Mutating a nanobody against a fungal ubiquitin-like domain

The site on this target, a ubiquitin-like domain-containing protein from Hymenochaetaceae, poses a problem of mixed chemistry. A helix and neighbouring strands present isoleucine, leucine, methionine and alanine among lysines and glutamates, so a binder meets nonpolar surface and charge within a small area. All structures and effects described here come from computational prediction, and none has been measured.

Target sequence: MLLSDTEQKPDIKPDANEKIMLIVRHEDKEIKIALKSNHAMQKLFEAAGKAFQMDYKTLKFYYNDKRLRPDDSVASMEMEDGDEISAFLEQLGGSSAL

Starting nanobody (VHH) sequence: QVQLVESGGGLVQPGGSLRLSCAASGSVSSFIETGWYRQAPGEQRESVASMSRGGRVNYADSVKGRFTISRDNAKNTVALQMNSLKPEDTAVYYCHAGEDEDDLEVWYWGQGTQVTVSS

In silico complex, binder last:
């Protein structure tokens, strides 16, 4: 959902660490993870693996065709609320299959 | 890890009732929010009813007064009582829940249960 230009934030001050919602997809399954903009992707990988009942180390995570690294963050990758991350099985120790 | 499993769907006549249940493998009392969404063919998934950790409930206008969400912490389930069902309530109903996990919120979907209301 596009954030409305007419929206009104809560009375609290805007927080740069306010959580955003990301969609994480693996095959025909998806989950949503809310995290702060400075959270490392490592936390997202661990949570997604747990949710998919897989070892996250067997998964490759991509955002906009870029492979995400553990130290990437919402802020460093300029992710927005509602954005999607795709998880694919790791083939041979991290090689991209295409 | 949290798994959500819906049950109680089926075929019912207009004006009838159904009770959906969502069994969770995690503690439902610790969820930030749990609720029910539905999706009819060719439509977007829409929120039907939700309940916060503190018990605050919200309903879609189209179901208010007919549907009631409830939580049973002892059985670790969330239920949706659907009364006065209409053909437009026909959809796959999904349980949806979120939990805090280490500073993150992780939100899960169930696999869905079909509700069909037809004469």
């Amino acid at each position: 959902m596009l954030l409305s230009d007419t929206e009104q934030k809560p009375d609290i001050k805007p927080d740069a660490n306010e959580k955003i919602m990301l969609i994480v997809r693996h095959e025909d399954k998806e989950i949503k993870i809310a995290l702060k903009s400075n959270h490392a992707m490592q936390k997202l990988f661990e949570a997604a693996g747990k949710a998919f009942q897989m070892d996250y180390k067997t998964l490759k995570f991509y955002y906009n065709d870029k492979r995400l690294r553990p130290d990437d963050s919402v802020a460093s990758m300029e992710m927005e609320d509602g954005d999607e991350i795709s998880a694919f099985l790791e083939q041979l120790g991290g090689s991209s299959a295409l | 890890q949290v798994q959500l499993v819906e049950s109680g769907g089926g075929l019912v006549q207009p004006g009838g009732s159904l009770r959906l249940s969502c069994a969770a493998s995690g503690s439902v009392s610790s969820f930030i929010e749990t609720g029910w969404y539905r999706q009819a063919p060719g439509e977007q998934r829409e929120s039907v009813a939700s309940m916060s950790r503190g018990g605050r409930v919200n309903y879609a206008d189209s179901v208010k007064g007919r549907f009631t969400i409830s939580r049973d912490n002892a059985k670790n389930t969330v239920a949706l009582q659907m009364n006065s069902l209409k053909p437009e309530d026909t959809a796959v109903y999904y349980c949806h829940a979120g939990e805090d996990e280490d500073d993150l919120e992780v939100w899960y979907w169930g696999q869905g249960t079909q509700v069909t209301v037809s004469s």

Numbering is sequential along each chain and follows no antibody scheme. Residues belong to the binder unless labelled as the target's. The starting design meets the target mainly through its CDR3 loop, with framework Q1 also touching target Q53. Each trial is built on and compared with the baseline, the best design up to that point.

Trial 1 makes two CDR3 mutations, E101Q and L104W. E101 packs against target K50 and forms a salt bridge with it, while L104 rests on target I33, L35 and K43, between strand and helix. With these mutations, the binder is predicted to bind less readily, and they are dropped. The variant has no reliable pose. Glutamine gives up the charge pairing and tryptophan may be too bulky for the leucine's place, but the effects cannot be separated.

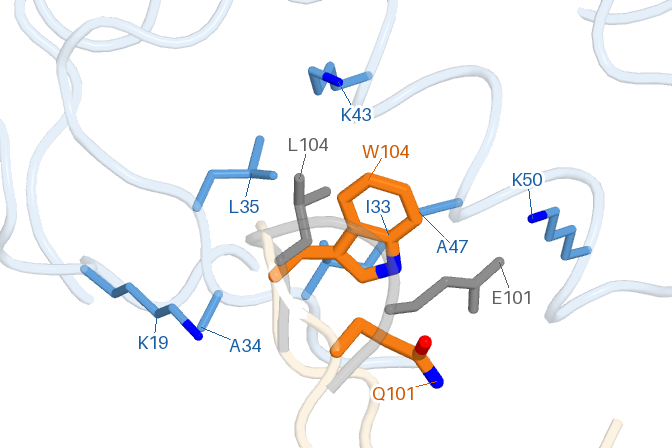
L104W and E101Q near target I33, L35, K43 and K50, with old side chains in gray, new ones in orange and target residues in blue. Dashes in these pictures mark polar contacts in a single prediction; the text goes by what most predictions agree on, which may be fewer bonds.

Trial 2 tests L104D alone, replacing the leucine that lies on target I33, L35 and K43. The variant loses predicted affinity and is set aside. Again no dependable pose emerges. Although aspartate could in principle pair with target K43, it probably pays too much to shed water beside the nonpolar target I33 and L35.

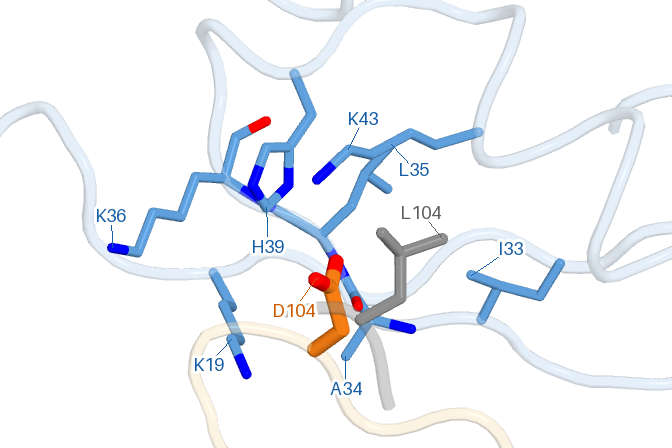
L104D overlaid on the baseline pose, near target I33, L35, H39 and K43.

Trial 3 combines R56I in CDR2 with E101F and W107Y in CDR3. R56 has no persistent target contact, and E101 pairs with target K50. W107 packs on target M21 and K32 and shares a backbone hydrogen bond with the latter. For this binder, the set helps predicted binding, and all three mutations enter the baseline. I56 stays clear of the target, and Y107 preserves the tryptophan's contacts. F101 exchanges the salt bridge for packing on target E46, A47 and K50. A ring covering the alanine and the aliphatic parts of its charged neighbours may be worth more than an exposed ion pair, though no mutation here is isolated.

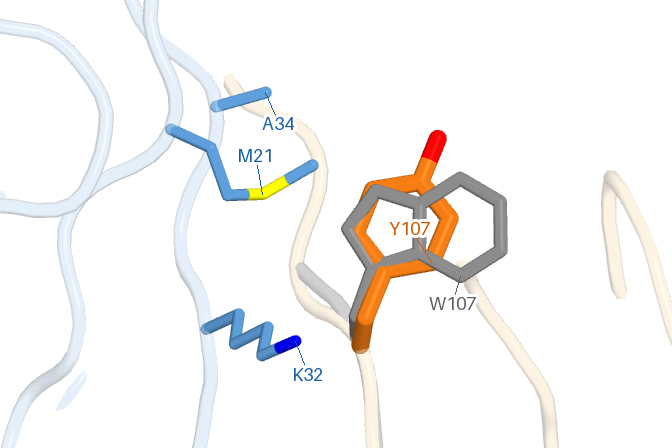
W107Y beside target M21, K32 and A34.

Trial 4 introduces S50D and V57T in CDR2 and E99V in CDR3, all at positions without lasting target contact. The combination makes modelled binding much weaker and is discarded. The new side chains also stay off the target, but D103 loses a hydrogen bond to target H39. This suggests an indirect shift of the loop, although the contacts hardly explain so large an effect.

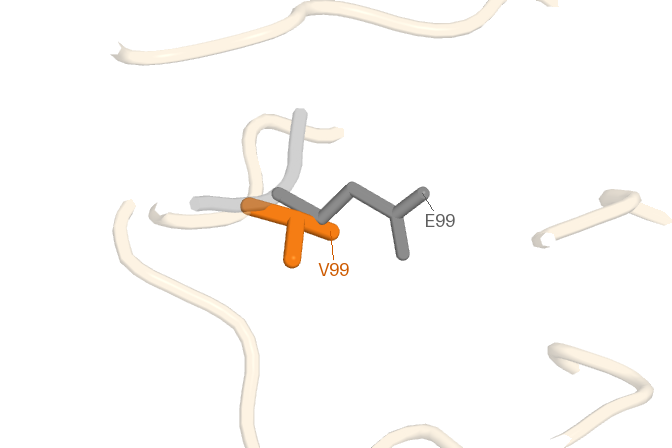
E99V, with no target residue close enough to be drawn.

Trial 5 pairs D102I with L104S in CDR3. D102 forms a salt bridge with target K43 while lying near the like charge of target E46. In this baseline, L104 touches target H39 as well as I33, L35 and K43. When both mutations are applied, binding is expected to weaken sharply, so neither is kept. The variant cannot be placed with confidence. Any relief of charge repulsion is presumably outweighed by losing the salt bridge, the leucine's nonpolar bulk, or both.

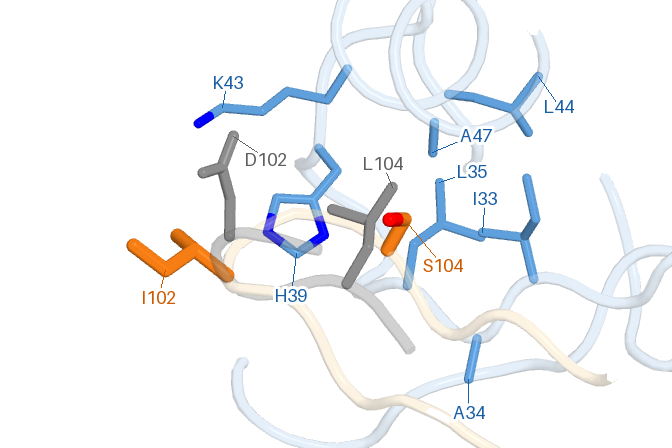
L104S and D102I overlaid on the baseline pose, near target I33, L35, H39 and K43.

Trial 6 makes F101Y and D103L in CDR3. F101 lies on target E46, A47 and K50. D103 packs against and hydrogen bonds to target H39, and a backbone hydrogen bond links it to target K19. The resulting binder is predicted to engage the target less readily, and the baseline stands. Y101 retains the phenylalanine's packing, whereas L103 only grazes target K19 and H39. The lost polar contacts are the likelier cause, since a leucine side chain cannot hydrogen bond, but a cost from the tyrosine is not excluded.

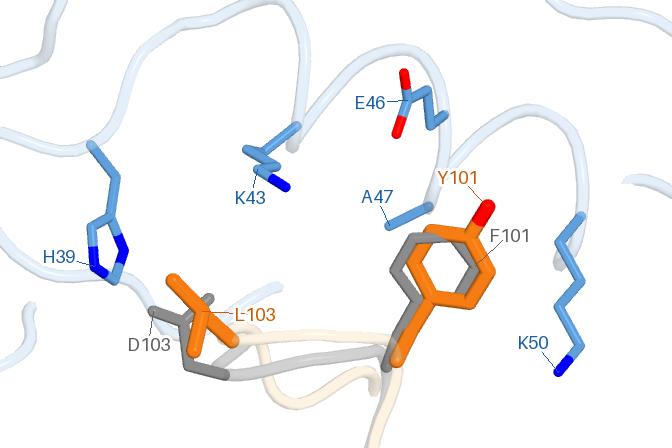
F101Y and D103L near target H39, K43, E46, A47 and K50.

Trial 7 tests Y108L at the end of CDR3, where the tyrosine packs on target A51. The variant roughly keeps its predicted affinity and is not adopted. L108 just brushes target I31. Framework Q3 gains packing on target Q53, while V106 loses its contact with target I33. These changes may offset each other, and the ring at 108 appears dispensable.

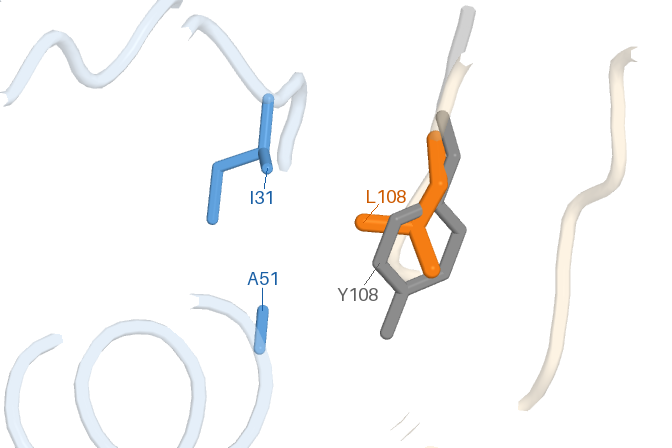
Y108L beside target I31 and A51.

Trial 8 tests E99V alone, at a CDR3 position with no regular target contact. For this binder, the mutation is computed to be about neutral, leaving the baseline unchanged. V99 likewise makes no lasting contact. E99V by itself therefore does not account for the loss in trial 4.

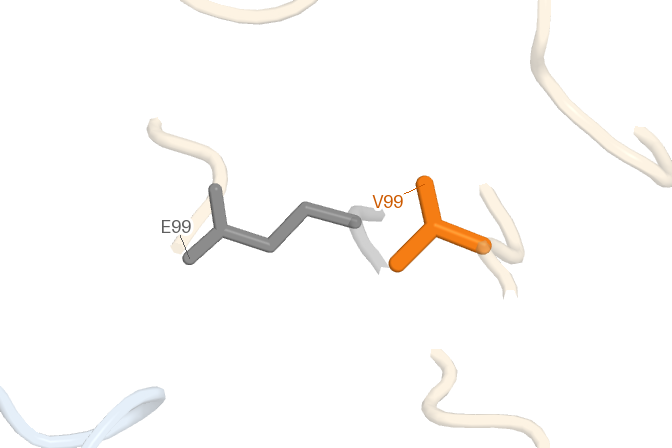
The E99V position, with no target residue within drawing range.

Trial 9 enlarges two CDR3 side chains with F101W and V106Y. F101 covers target E46, A47 and K50 on the helix, and V106 touches target I33 on the strand. The pair makes predicted binding far weaker and is rejected. No convincing pose is found. One or both larger rings may crowd the interface and keep the loop from seating.

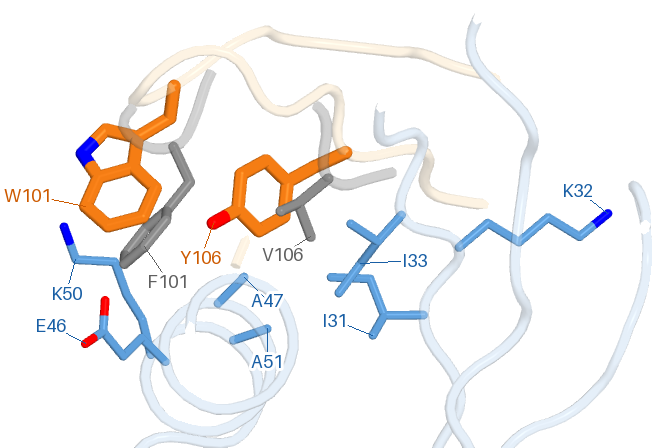
V106Y and F101W near target I31, I33, E46, A47 and K50.

Trial 10 introduces L104R alone, replacing the leucine held among target I33, L35, H39 and K43. When it is applied, the interaction should weaken greatly according to the prediction, and leucine is retained. The pose becomes uncertain. Arginine would bring a long, positively charged side chain against nonpolar residues and close to target K43. Together with trial 2, this suggests that the position suits neither sign of charge.

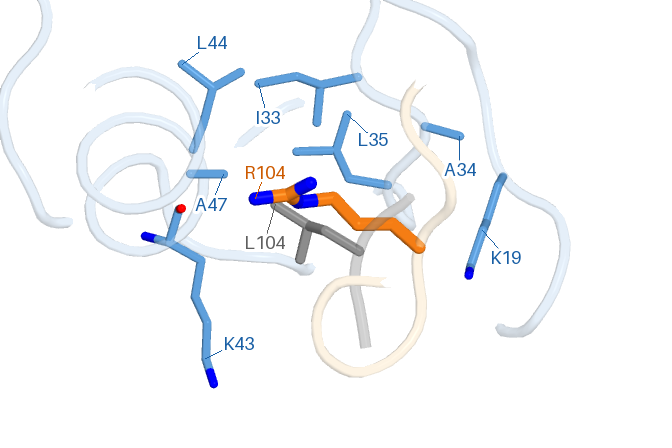
L104R overlaid on the baseline pose, near target I33, L35, K43 and A47.

Trial 11 combines L104Y with E105M in CDR3. L104 occupies the same patch around target I33 and L35. E105 forms a salt bridge with target K19, packs on target A34 and shares a backbone hydrogen bond with that alanine. So mutated, the binder is predicted to bind far less readily, and the pair is dropped. No trustworthy pose results. Tyrosine may fit the leucine's space poorly and methionine cannot form the salt bridge, so either could be responsible.

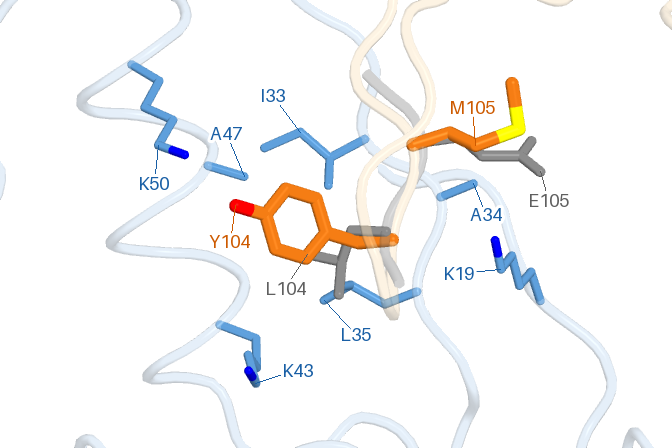
L104Y and E105M near target K19, I33, A34, L35 and K43.

Trial 12 makes T34V in CDR1 together with D100P and Y108L in CDR3. T34 and D100 have no persistent target contact, and Y108 rests on target A51. The variant has about the same modelled affinity as the baseline and does not replace it. V34 and P100 remain off the target, L108 lightly touches target I31 and A51, and V106 again loses target I33. The result resembles Y108L alone, suggesting little net effect from the other two mutations in this setting.

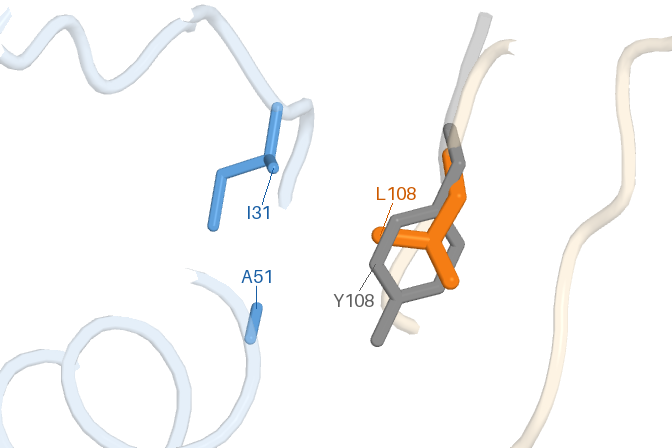
Y108L with target I31 and A51.

Trial 13 combines E99V with Y108L. E99 makes no lasting target contact, while Y108 packs on target A51. For this binder, the pair improves predicted binding, and both mutations join the baseline. V99 stays off the target, but L108 now packs on target I31. New hydrogen bonds link the backbones of framework V2 and target K50, Q3 and target Q53, and the D102 backbone and target K43. Meanwhile F101 loses target E46, and D103 loses its hydrogen bonds to target K19 and H39. Each mutation was about neutral alone on the same baseline, so the gain seems to need both, perhaps because together they let the binder settle differently against the helix.

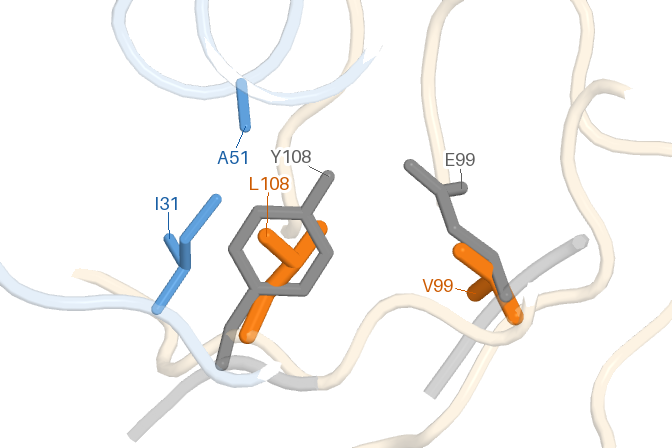
Y108L and E99V, shown with target I31 and A51.

Trial 14 makes F101Y and Y107S in CDR3. F101 now packs on target A47 and K50, while Y107 lies on target M21 and K32 with its backbone bonded to the latter. These mutations make computed binding much weaker and are not carried forward. Y101 touches only target K50. S107 keeps the backbone bond but none of the packing. E105 also loses its salt bridge with target K19, and L108 leaves target I31. Removing the ring at 107 plausibly loosens this stretch of the loop, though F101Y, present in trial 6 as well, may share the cost.

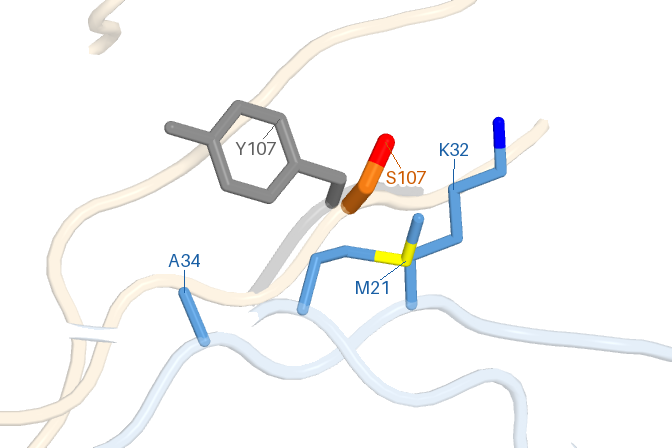
Y107S beside target M21, K32 and A34.

Trial 15 tests D100P alone, at a CDR3 residue without steady contact with the target. When it is applied, binding is expected to strengthen, and the mutation enters the baseline. P100 makes no lasting contact either, but F101 regains target E46 and D103 recovers its backbone hydrogen bond to target K19. The hydrogen bonds from Q3 to target Q53 and from D102 to target K43 disappear, as does the packing of L108 on target I31. Proline restricts the backbone and may favor a loop shape suited to the site. No gain appeared in trial 12, so the benefit seems to depend on the surrounding sequence.

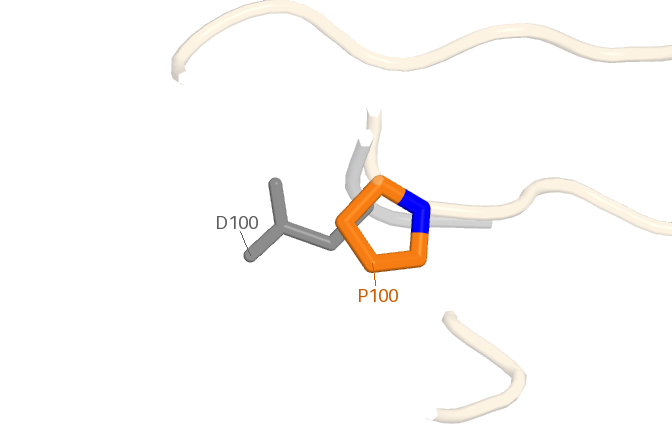
D100P, with no target residue close enough to be drawn.

Trial 16 introduces S50D, S52T and V57T in CDR2, where none of the original residues holds a target contact. The binder is predicted to bind about as before, and the set is not adopted. The replacements also stay clear of the target. S50D and V57T accompanied a large loss in trial 4, and the contacts do not explain why they are tolerated here.

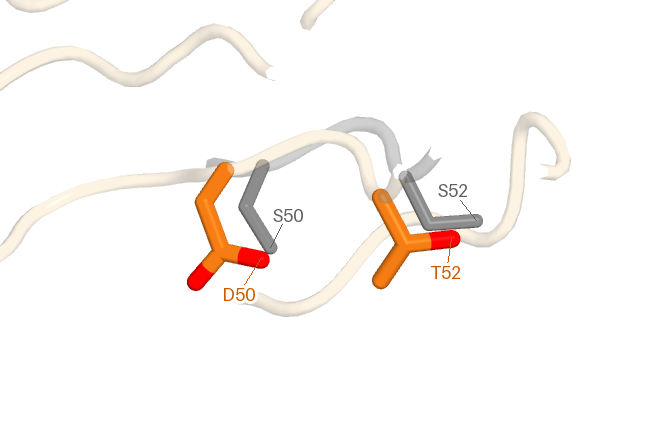
S50D and S52T, with no target residue within drawing range.

Trial 17 combines F101H, D103Y and E105M in CDR3. F101 packs on target E46, A47 and K50. D103 hydrogen bonds to target K19 and H39, and E105 pairs with target K19 while lying along target A34. The variant loses a great deal of predicted affinity and is discarded. Its position on the target is unresolved. A more polar ring at 101 and the removal of both acids near target K19 could each contribute.

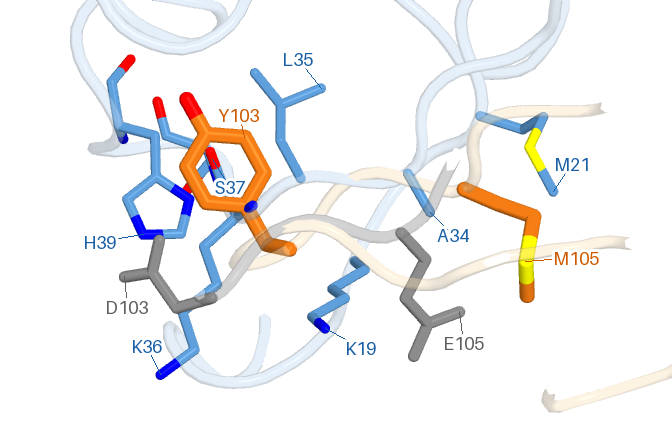
E105M and D103Y overlaid on the baseline pose, near target K19, A34, L35 and H39.

The best design overall is the one from trial 15, carrying R56I, E99V, D100P, E101F, W107Y and Y108L. Its predicted binding is far stronger than that of the starting design, and its interface is modelled with confidence.

Final sequence: QVQLVESGGGLVQPGGSLRLSCAASGSVSSFIETGWYRQAPGEQRESVASMSRGGIVNYADSVKGRFTISRDNAKNTVALQMNSLKPEDTAVYYCHAGVPFDDLEVYLWGQGTQVTVSS

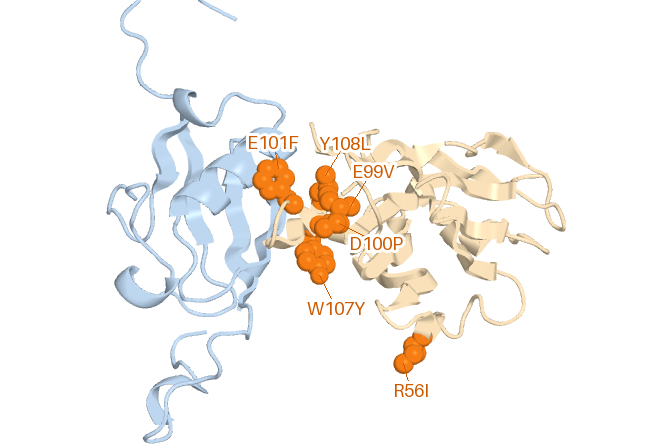
The whole final complex, with the target in pale blue, the binder in pale orange and side chains that differ from the start as orange spheres.

For this target, the predictions favor a CDR3 that spans strand and helix, with leucine at 104 against target I33, L35, H39 and K43. Every variant replacing that leucine loses predicted affinity, although only the charged replacements were tested alone. The predictions also favor phenylalanine at 101 over target E46, A47 and K50, and an aromatic ring at 107 on target M21 and K32. Acidic residues supply the polar contacts, with D102 meeting target K43, D103 meeting target H39, and E105 meeting target K19. Backbone hydrogen bonds tie E105 and Y107 to target A34 and K32 on the strand, while Q1 and V2 reach target Q53 and K50.

Valine at 99 with leucine at 108, followed by proline at 100, is favored even though none holds a steady contact in the final model, probably through an effect on loop shape. The changes to avoid are charge at 104 and, on the weaker evidence of combined mutations, a smaller or bulkier residue there, larger rings at 101 and 106, a small side chain at 107, and loss of the acids at 102, 103 and 105.